# Nanobody variants against a pectinesterase inhibitor domain-containing protein

The target is a pectinesterase inhibitor domain-containing protein from Nepetoideae.

Target sequence: MSSTMWLCVAVVAAGFMASASASASASFCDTADDKVLCRQLVGSAGTWAKAMTNALNGVQKRAEGGKSVADVVAAKLPADVLPQTKDAIVSTCHWGYDNIMDNVKECIEFVKDDPTSALKSHLSAMSYSDCTDGLSEFNLSVPEATQFDDEMQKLSSALLAVAEKRP

Starting nanobody, numbered sequentially along the chain: QWQLVESGGGLVQAGGSLRLSCTASGFDFDVLKFGWYRQTAGNEREWVAFINPNGSTLYADSVKGRFTISRDNAKNTVYLQMNSLKPEDTAVYYCATFLQTVGGRERYWGQGTPVTVSS

A model of the two together, with the target as the first chain:
Amino acid sequence: MSSTMWLCVAVVAAGFMASASASASASFCDTADDKVLCRQLVGSAGTWAKAMTNALNGVQKRAEGGKSVADVVAAKLPADVLPQTKDAIVSTCHWGYDNIMDNVKECIEFVKDDPTSALKSHLSAMSYSDCTDGLSEFNLSVPEATQFDDEMQKLSSALLAVAEKRP
Amino acid sequence: QWQLVESGGGLVQAGGSLRLSCTASGFDFDVLKFGWYRQTAGNEREWVAFINPNGSTLYADSVKGRFTISRDNAKNTVYLQMNSLKPEDTAVYYCATFLQTVGGRERYWGQGTPVTVSS
Repeated sequence: MSSTMWLCVAVVAAGFMASASASASASFCDTADDKVLCRQLVGSAGTWAKAMTNALNGVQKRAEGGKSVADVVAAKLPADVLPQTKDAIVSTCHWGYDNIMDNVKECIEFVKDDPTSALKSHLSAMSYSDCTDGLSEFNLSVPEATQFDDEMQKLSSALLAVAEKRP
Repeated sequence: QWQLVESGGGLVQAGGSLRLSCTASGFDFDVLKFGWYRQTAGNEREWVAFINPNGSTLYADSVKGRFTISRDNAKNTVYLQMNSLKPEDTAVYYCATFLQTVGGRERYWGQGTPVTVSS
């Protein structure tokens, strides 16, 4: 057996150890578009269940900022928007952010046991851009809402990437 | 695999009413947001209304007070009640929902149901 084959075995073993360690947390993010963001959400989790729970908690925490964003929308809507239209848009923003927080919390229960694959279906079906959807349909834009909803969209993509890795 | 199927379109006189239905299958209906859109020849699809999972709604100004979006979660169905119809409401009406994927958000459409409002 050549020394080249022995060296290849040693390199594979060392690469396997490093790859297995990096792969434990990075493999939960293998399909993520933004792998850096995904790894930040999952943290140093050694199991899928911990990684998924960390990611869900992180997104729930980030969605808490939506109340502030909805208040900024209320303050920045032009004076010529009809009062009932303004109220409807602002209510849509508040509800949308509350809905994200509530549904993500519900998804944490599906980490434990999920015979109907409710985790993936909930994450896929949740709306992350209700605030900017409402604004844009009236040809309105509030940069704070755009930036926040874009962030939520990226976080939701990361959640789905982690959910796909369920053993 | 999920599917959206619209129905209820047709020919109606100005001032009349129609109720459109959108039946959804193969997914978690209760957590989905739905929208109605409409399209006239040569134009982009125009938003008409949204309904959120909790039943709250948002309407385009052109239809507010005349159209009502609603949902029946037990039947996996979204409705658009269209009252006081005008010739300018003539369009193909599309039901839509939104799914998140790893690659981004995708909007999914039904086949459309044509509505003609004659004067």

All structures and outcomes here are computed predictions, and none rests on a measured affinity.

## N54G

The starting design is the first reference, and its CDR2 residue N54 only grazes target W95. N54G is predicted to improve binding and becomes the reference. Glycine lies loosely beside target N99, while binder S56 gains contact with target W95. Removing the side chain may let the loop settle against this helix.

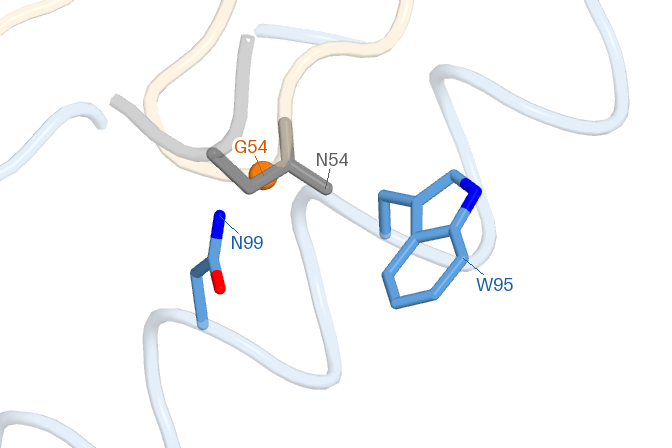
N54G beside target W95 and N99, with the old residue gray, the new one orange and target residues blue. In every panel, a dashed line is a polar contact in that particular model; the text follows the consensus of the predictions, so the two can differ.

## T101N, G103R and R105K

In CDR3, the T101 backbone hydrogen-bonds to target S157, G103 brushes target D33, and R105 hydrogen-bonds to target S129 and forms a salt bridge with target D133. The variant shows a large predicted loss and is discarded. K105 preserves the arginine's interactions, but N101 loses the backbone bond and R103 scarcely reaches target S157. The loop may fit less well, though no single replacement can be blamed.

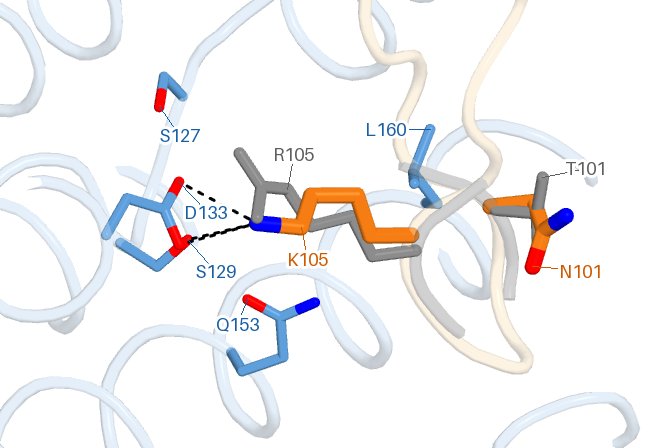
R105K and T101N with target S127, S129, D133, Q153 and L160.

## F98R, L99N and V102G

Also in CDR3, F98 skims target S124 and A125, and L99 rests on that alanine. V102 contacts target L160 and A161, with its backbone bonded to target S157. Together the replacements are predicted to impair binding severely, so the reference stands.

The nanobody adopts a different pose. R98 forms salt bridges with target D133 and E137, while N99 and G102 have no lasting target contact. The new charge pairs apparently cannot compensate for the lost nonpolar packing.

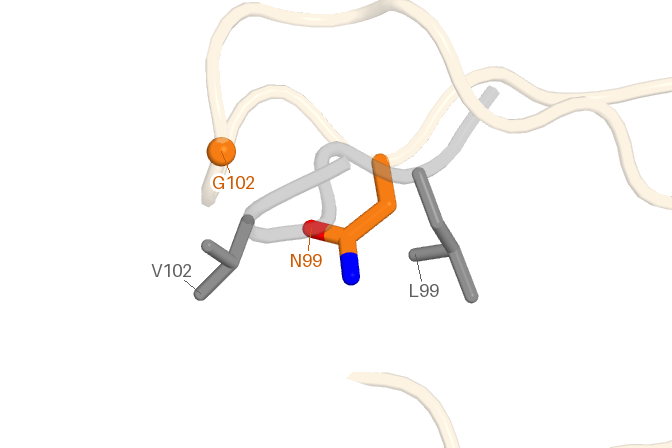
V102G and L99N, with the previous binder superimposed on the new pose.

## K33R

K33 in CDR1 lies against target S127 and D130 and forms salt bridges with target D130 and D133. Arginine brings a large predicted loss and is not adopted here. The variant cannot be placed reliably on the target, so contacts offer no explanation. Preserving the charge is evidently insufficient in this background.

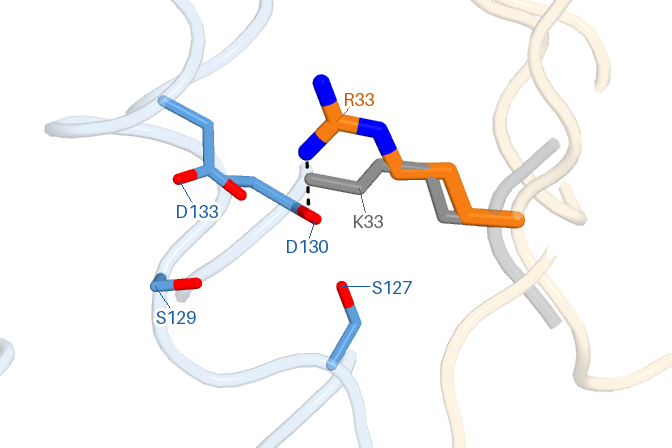
K33R with target S127, S129, D130 and D133.

## S56R

S56 in CDR2 sits against target W95. S56R is predicted to impair binding greatly and is dropped. Arginine still meets the tryptophan, but a hydrogen bond between binder K64 and target T85 disappears. The long, charged side chain may disturb how this side of the nanobody sits.

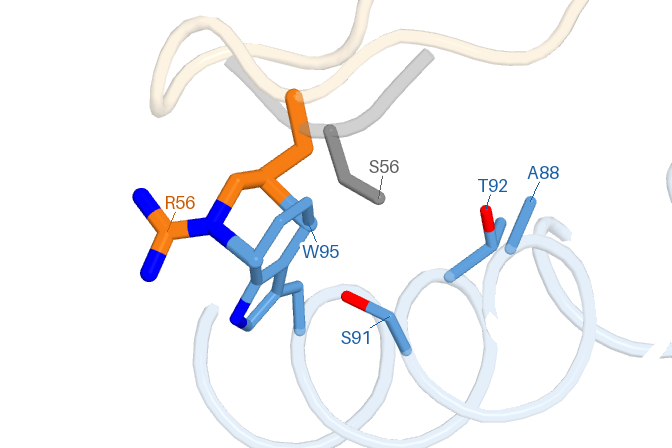
S56R with target A88, S91, T92 and W95.

## N52L

N52 in CDR2 makes only glancing contact with target W95, G96 and D130. Leucine gives a predicted gain and joins N54G in the reference. It nestles against target T92, W95 and D130, while binder V31 reaches target M126 and the binder's P53 backbone bonds to target N99. A nonpolar side chain probably suits the tryptophan's surface better than an amide with no hydrogen-bond partner on the target.

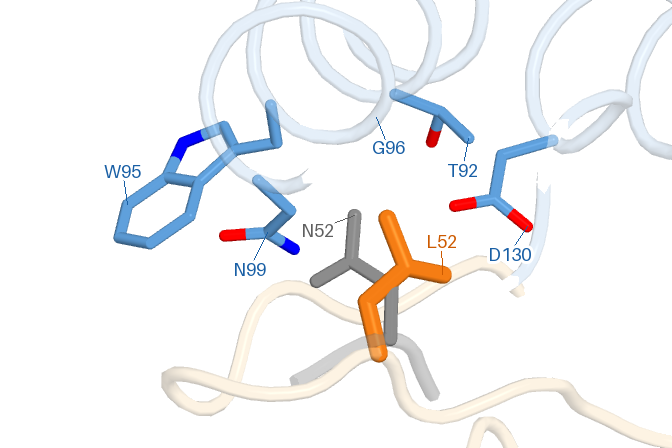
N52L with target T92, W95, G96, N99 and D130.

## Q100I

Q100 in CDR3 contacts target S124 and Y128 and bonds to that serine through its backbone. It also hydrogen-bonds to target Q153 and the target's M126 backbone. The replacement causes a large predicted loss, and glutamine stays. Isoleucine retains the bonds to target S124 and reaches target L160, but loses those to target M126 and Q153. Added nonpolar contact seems a poor substitute for the amide's hydrogen bonds.

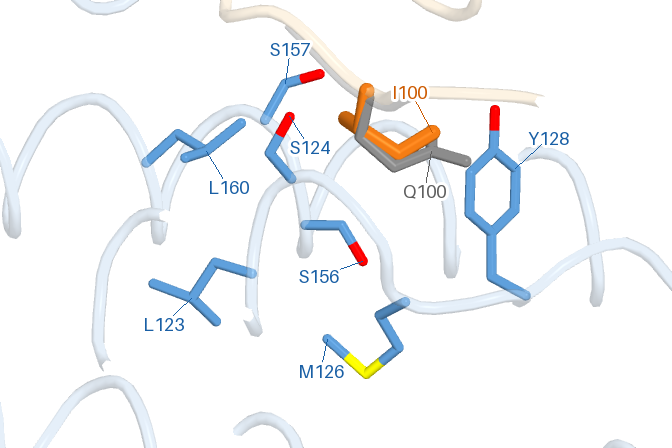
Q100I with target L123, S124, M126, Y128, S156, S157 and L160.

## V31N, Q100N and R105S

V31 in CDR1 touches target H122, A125 and M126. In CDR3, Q100 links target M126 and Q153, and R105 engages target S129 and D133. This variant is predicted to impair binding sharply and is set aside.

N31 trades its packing for a hydrogen bond to target H122, the shorter N100 no longer bonds to target Q153, and S105 cannot form the salt bridge to target D133. Any of these changes could contribute.

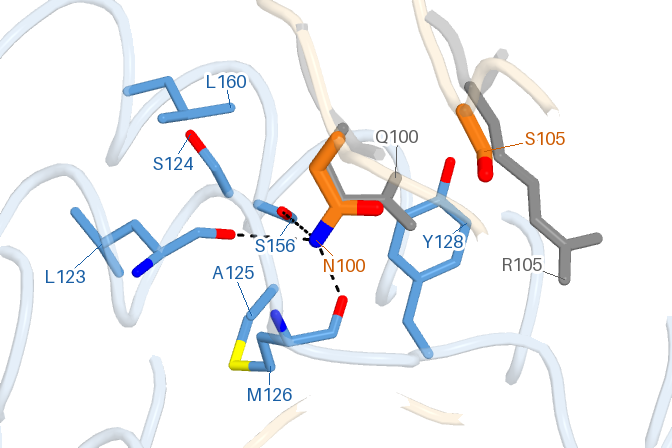
Q100N and R105S with target L123, S124, A125, M126, Y128, S156 and L160.

## D28S

D28 in CDR1 contacts and hydrogen-bonds to target S121 and H122. With serine, predicted binding is essentially unchanged, and the reference keeps aspartate. Serine bonds to the same residues, suggesting that a small polar group suffices without a negative charge.

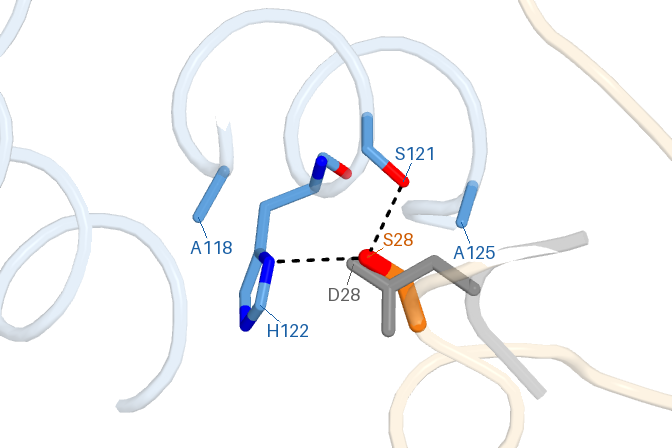
D28S with target A118, S121, H122 and A125.

## Y59M

Y59 in CDR2 has only marginal contact with target F138. Y59M makes no appreciable difference to predicted binding and is not retained. Methionine is equally peripheral, which probably explains the tolerance.

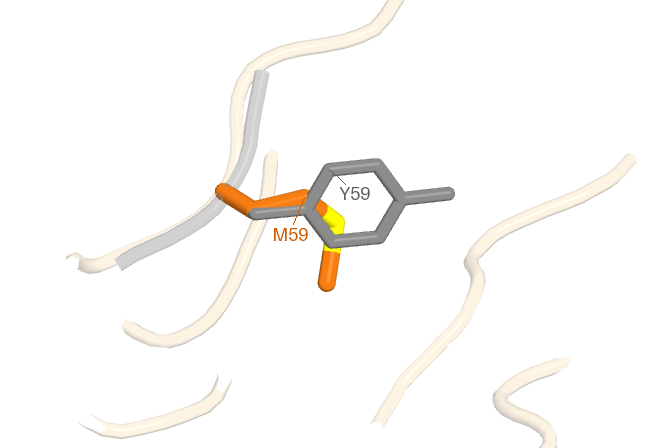
Y59M, with no target residue near enough to show.

## G54I, L58I and Q100Y

In CDR2, G54 brushes target W95, and L58 covers target A88, I89, G134 and F138. Q100 in CDR3 bonds to target S124, M126 and Q153. The combination yields a predicted loss, leaving the reference in place.

I54 gains packing against target W95, I58 loses target G134, and binder P53 loses its bond to target N99. Y100 hydrogen-bonds to target Y128 and S129 instead of M126 and Q153. The new contacts may not repay those surrendered, but the individual effects are unresolved.

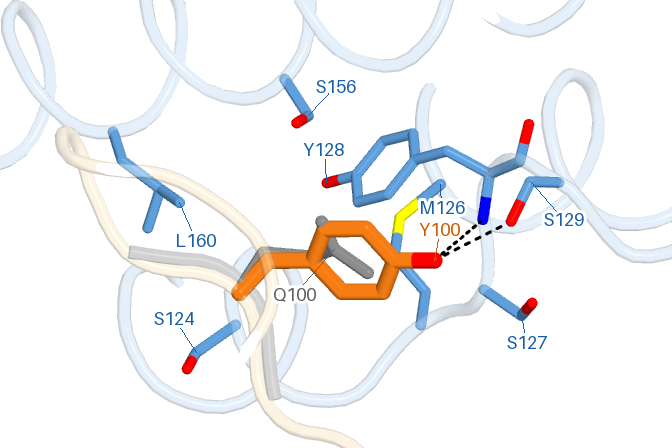
Q100Y with target S124, M126, S127, Y128, S129, S156 and L160.

## K33R, S56N and V102I

K33 in CDR1 pairs with target D130 and D133, S56 in CDR2 touches target W95, and V102 in CDR3 lies against target L160 and A161. The variant is predicted to improve binding, and all three replacements enter the reference.

R33 maintains the salt bridges, N56 adds hydrogen bonds to target S91 and T92, and I102 extends the packing to target T31. Each keeps its chemical character while reaching farther, which may tighten the fit. None can be credited separately. Since K33R alone gives a large predicted loss, its effect appears to depend on the accompanying replacements.

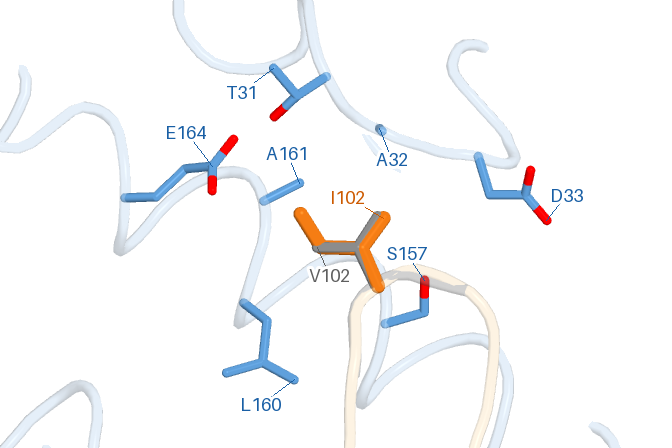
V102I with target T31, A32, D33, S157, L160, A161 and E164.

## L32V

L32 in CDR1 rests against target A125. Predicted binding stays about level with valine, so leucine remains. The smaller side chain still meets the alanine, which is apparently enough, although binder D28 loses its bond to target S121.

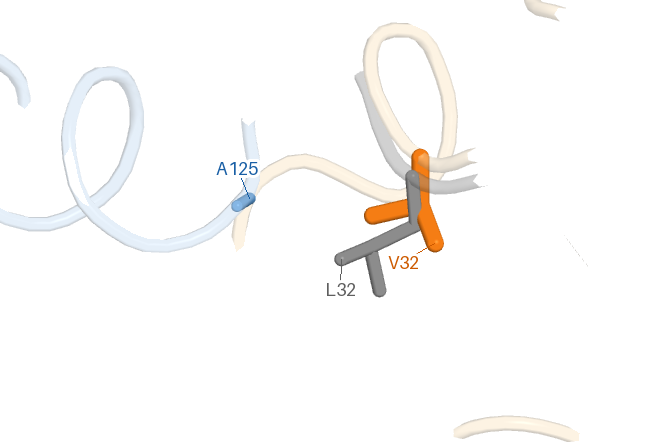
L32V beside target A125.

## N56G, Q100L and I102N

N56 in CDR2 hydrogen-bonds to target S91 and T92. In CDR3, Q100 links target M126 and Q153, and I102 covers target T31, L160 and A161. A large predicted loss follows, and the variant is discarded.

G56 and L100 lack those hydrogen bonds, although the leucine reaches target S156 and L160. Polar N102 only skims the patch that isoleucine covered. Lost hydrogen bonding and lost packing may both matter.

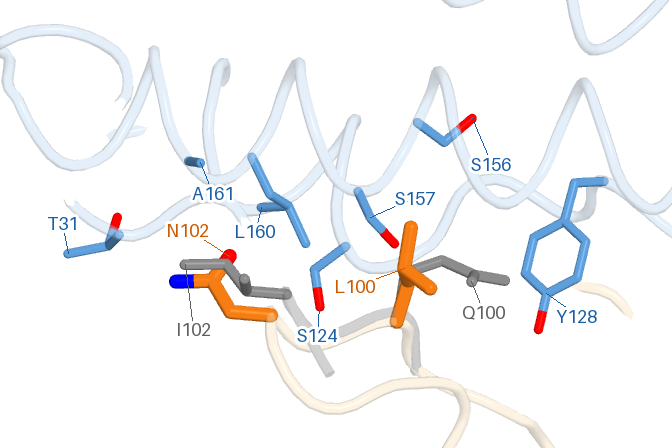
Q100L and I102N with target T31, S124, Y128, S156, S157, L160 and A161.

## L52K

L52 in CDR2 fits against target T92, W95 and D130. Lysine is predicted to impair binding heavily and is not kept. No dependable model of the complex emerges, so its contacts are unknown. One possibility is that a charged group is costly in this packed site, despite the nearby aspartate.

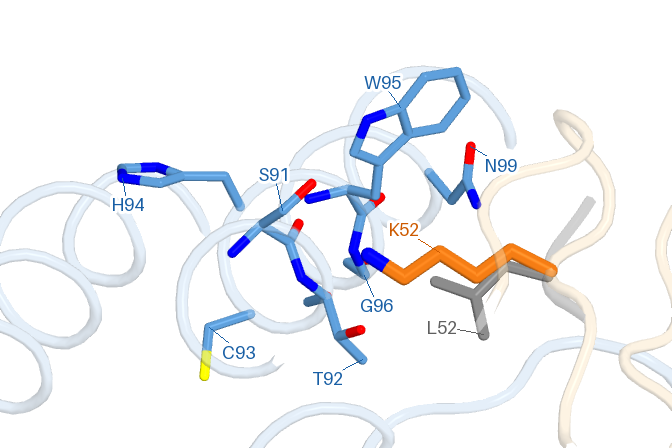
L52K superimposed on the reference pose, with target S91, T92, C93, H94, W95, G96 and N99.

## L52F, Q100S and I102F

L52 in CDR2 touches target T92, W95 and D130. In CDR3, Q100 reaches target Y128 and Q153, while I102 contacts target T31, L160 and A161 and bonds through its backbone to target S157. The predicted loss is large, and the reference is retained.

F52 loses target W95, and S100 loses target Y128 and Q153. F102 gains target E164 but gives up target T31 and S157. The rings may be too bulky and serine too short, though this variant cannot separate those explanations.

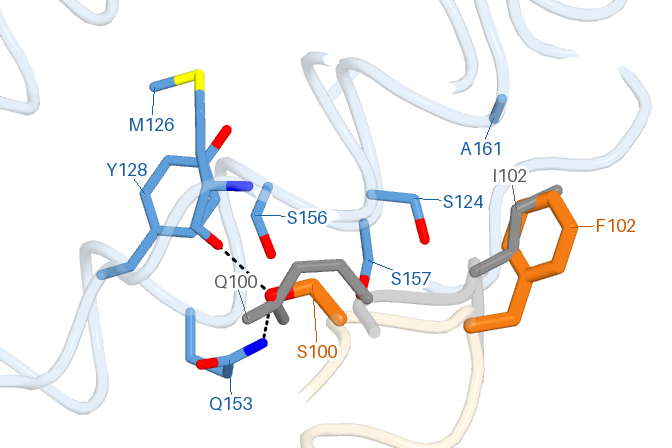
Q100S and I102F with target S124, M126, Y128, Q153, S156, S157 and A161.

## G104L

G104 in CDR3 lightly touches target Q153. The replacement leaves predicted binding much the same and is not adopted. Leucine finds no persistent partner, and the backbone bond to target S157 shifts from binder I102 to G103. The added side chain probably lies outside the interface.

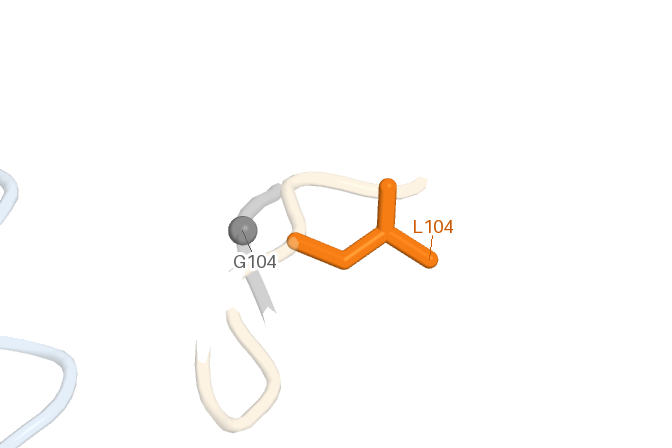
G104L, with no target residue near enough to show.

## K33R, N52L, N54G, S56N and V102I combined

The best design carries these five replacements. It has a confidently modelled interface and shows a large predicted gain over the starting nanobody.

Final sequence: QWQLVESGGGLVQAGGSLRLSCTASGFDFDVLRFGWYRQTAGNEREWVAFILPGGNTLYADSVKGRFTISRDNAKNTVYLQMNSLKPEDTAVYYCATFLQTIGGRERYWGQGTPVTVSS

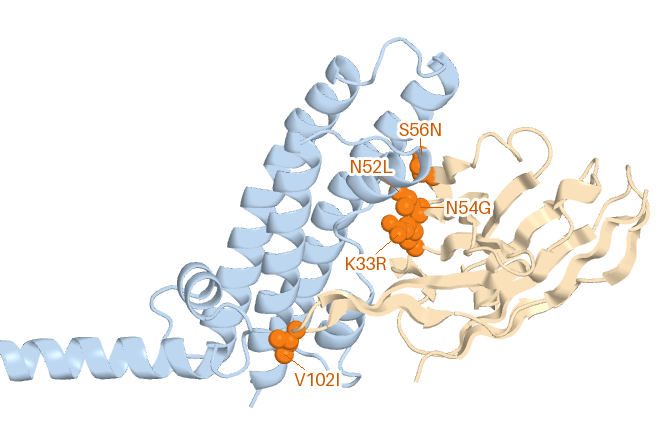
The final complex, with the target pale blue, the binder pale orange and side chains that differ from the start as orange spheres.

The predictions favor medium-sized aliphatic side chains at two sites: binder L52 against target T92 and W95, and binder I102 against target T31, L160 and A161. Near the tryptophan, they favor glycine at binder position 54 and a compact polar residue at 56. Binder V31, W47, F50 and L58 supply further packing, though their separate contributions are untested.

The favored polar interface has glutamine at binder position 100, linking target Q153 and the target's M126 backbone. Every variant replacing it shows a predicted loss, although only Q100I isolates the position. Positive side chains at binder positions 33 and 105 meet the acidic patch of target D130 and D133, with R33 supported only alongside N56 and I102.

Binder positions 28, 32, 59 and 104 tolerate the replacements tried without benefit. The predictions argue against lysine at 52, arginine at 56 and removing the amide at 100. Less directly, the combined variants caution against glycine, asparagine or phenylalanine at 102.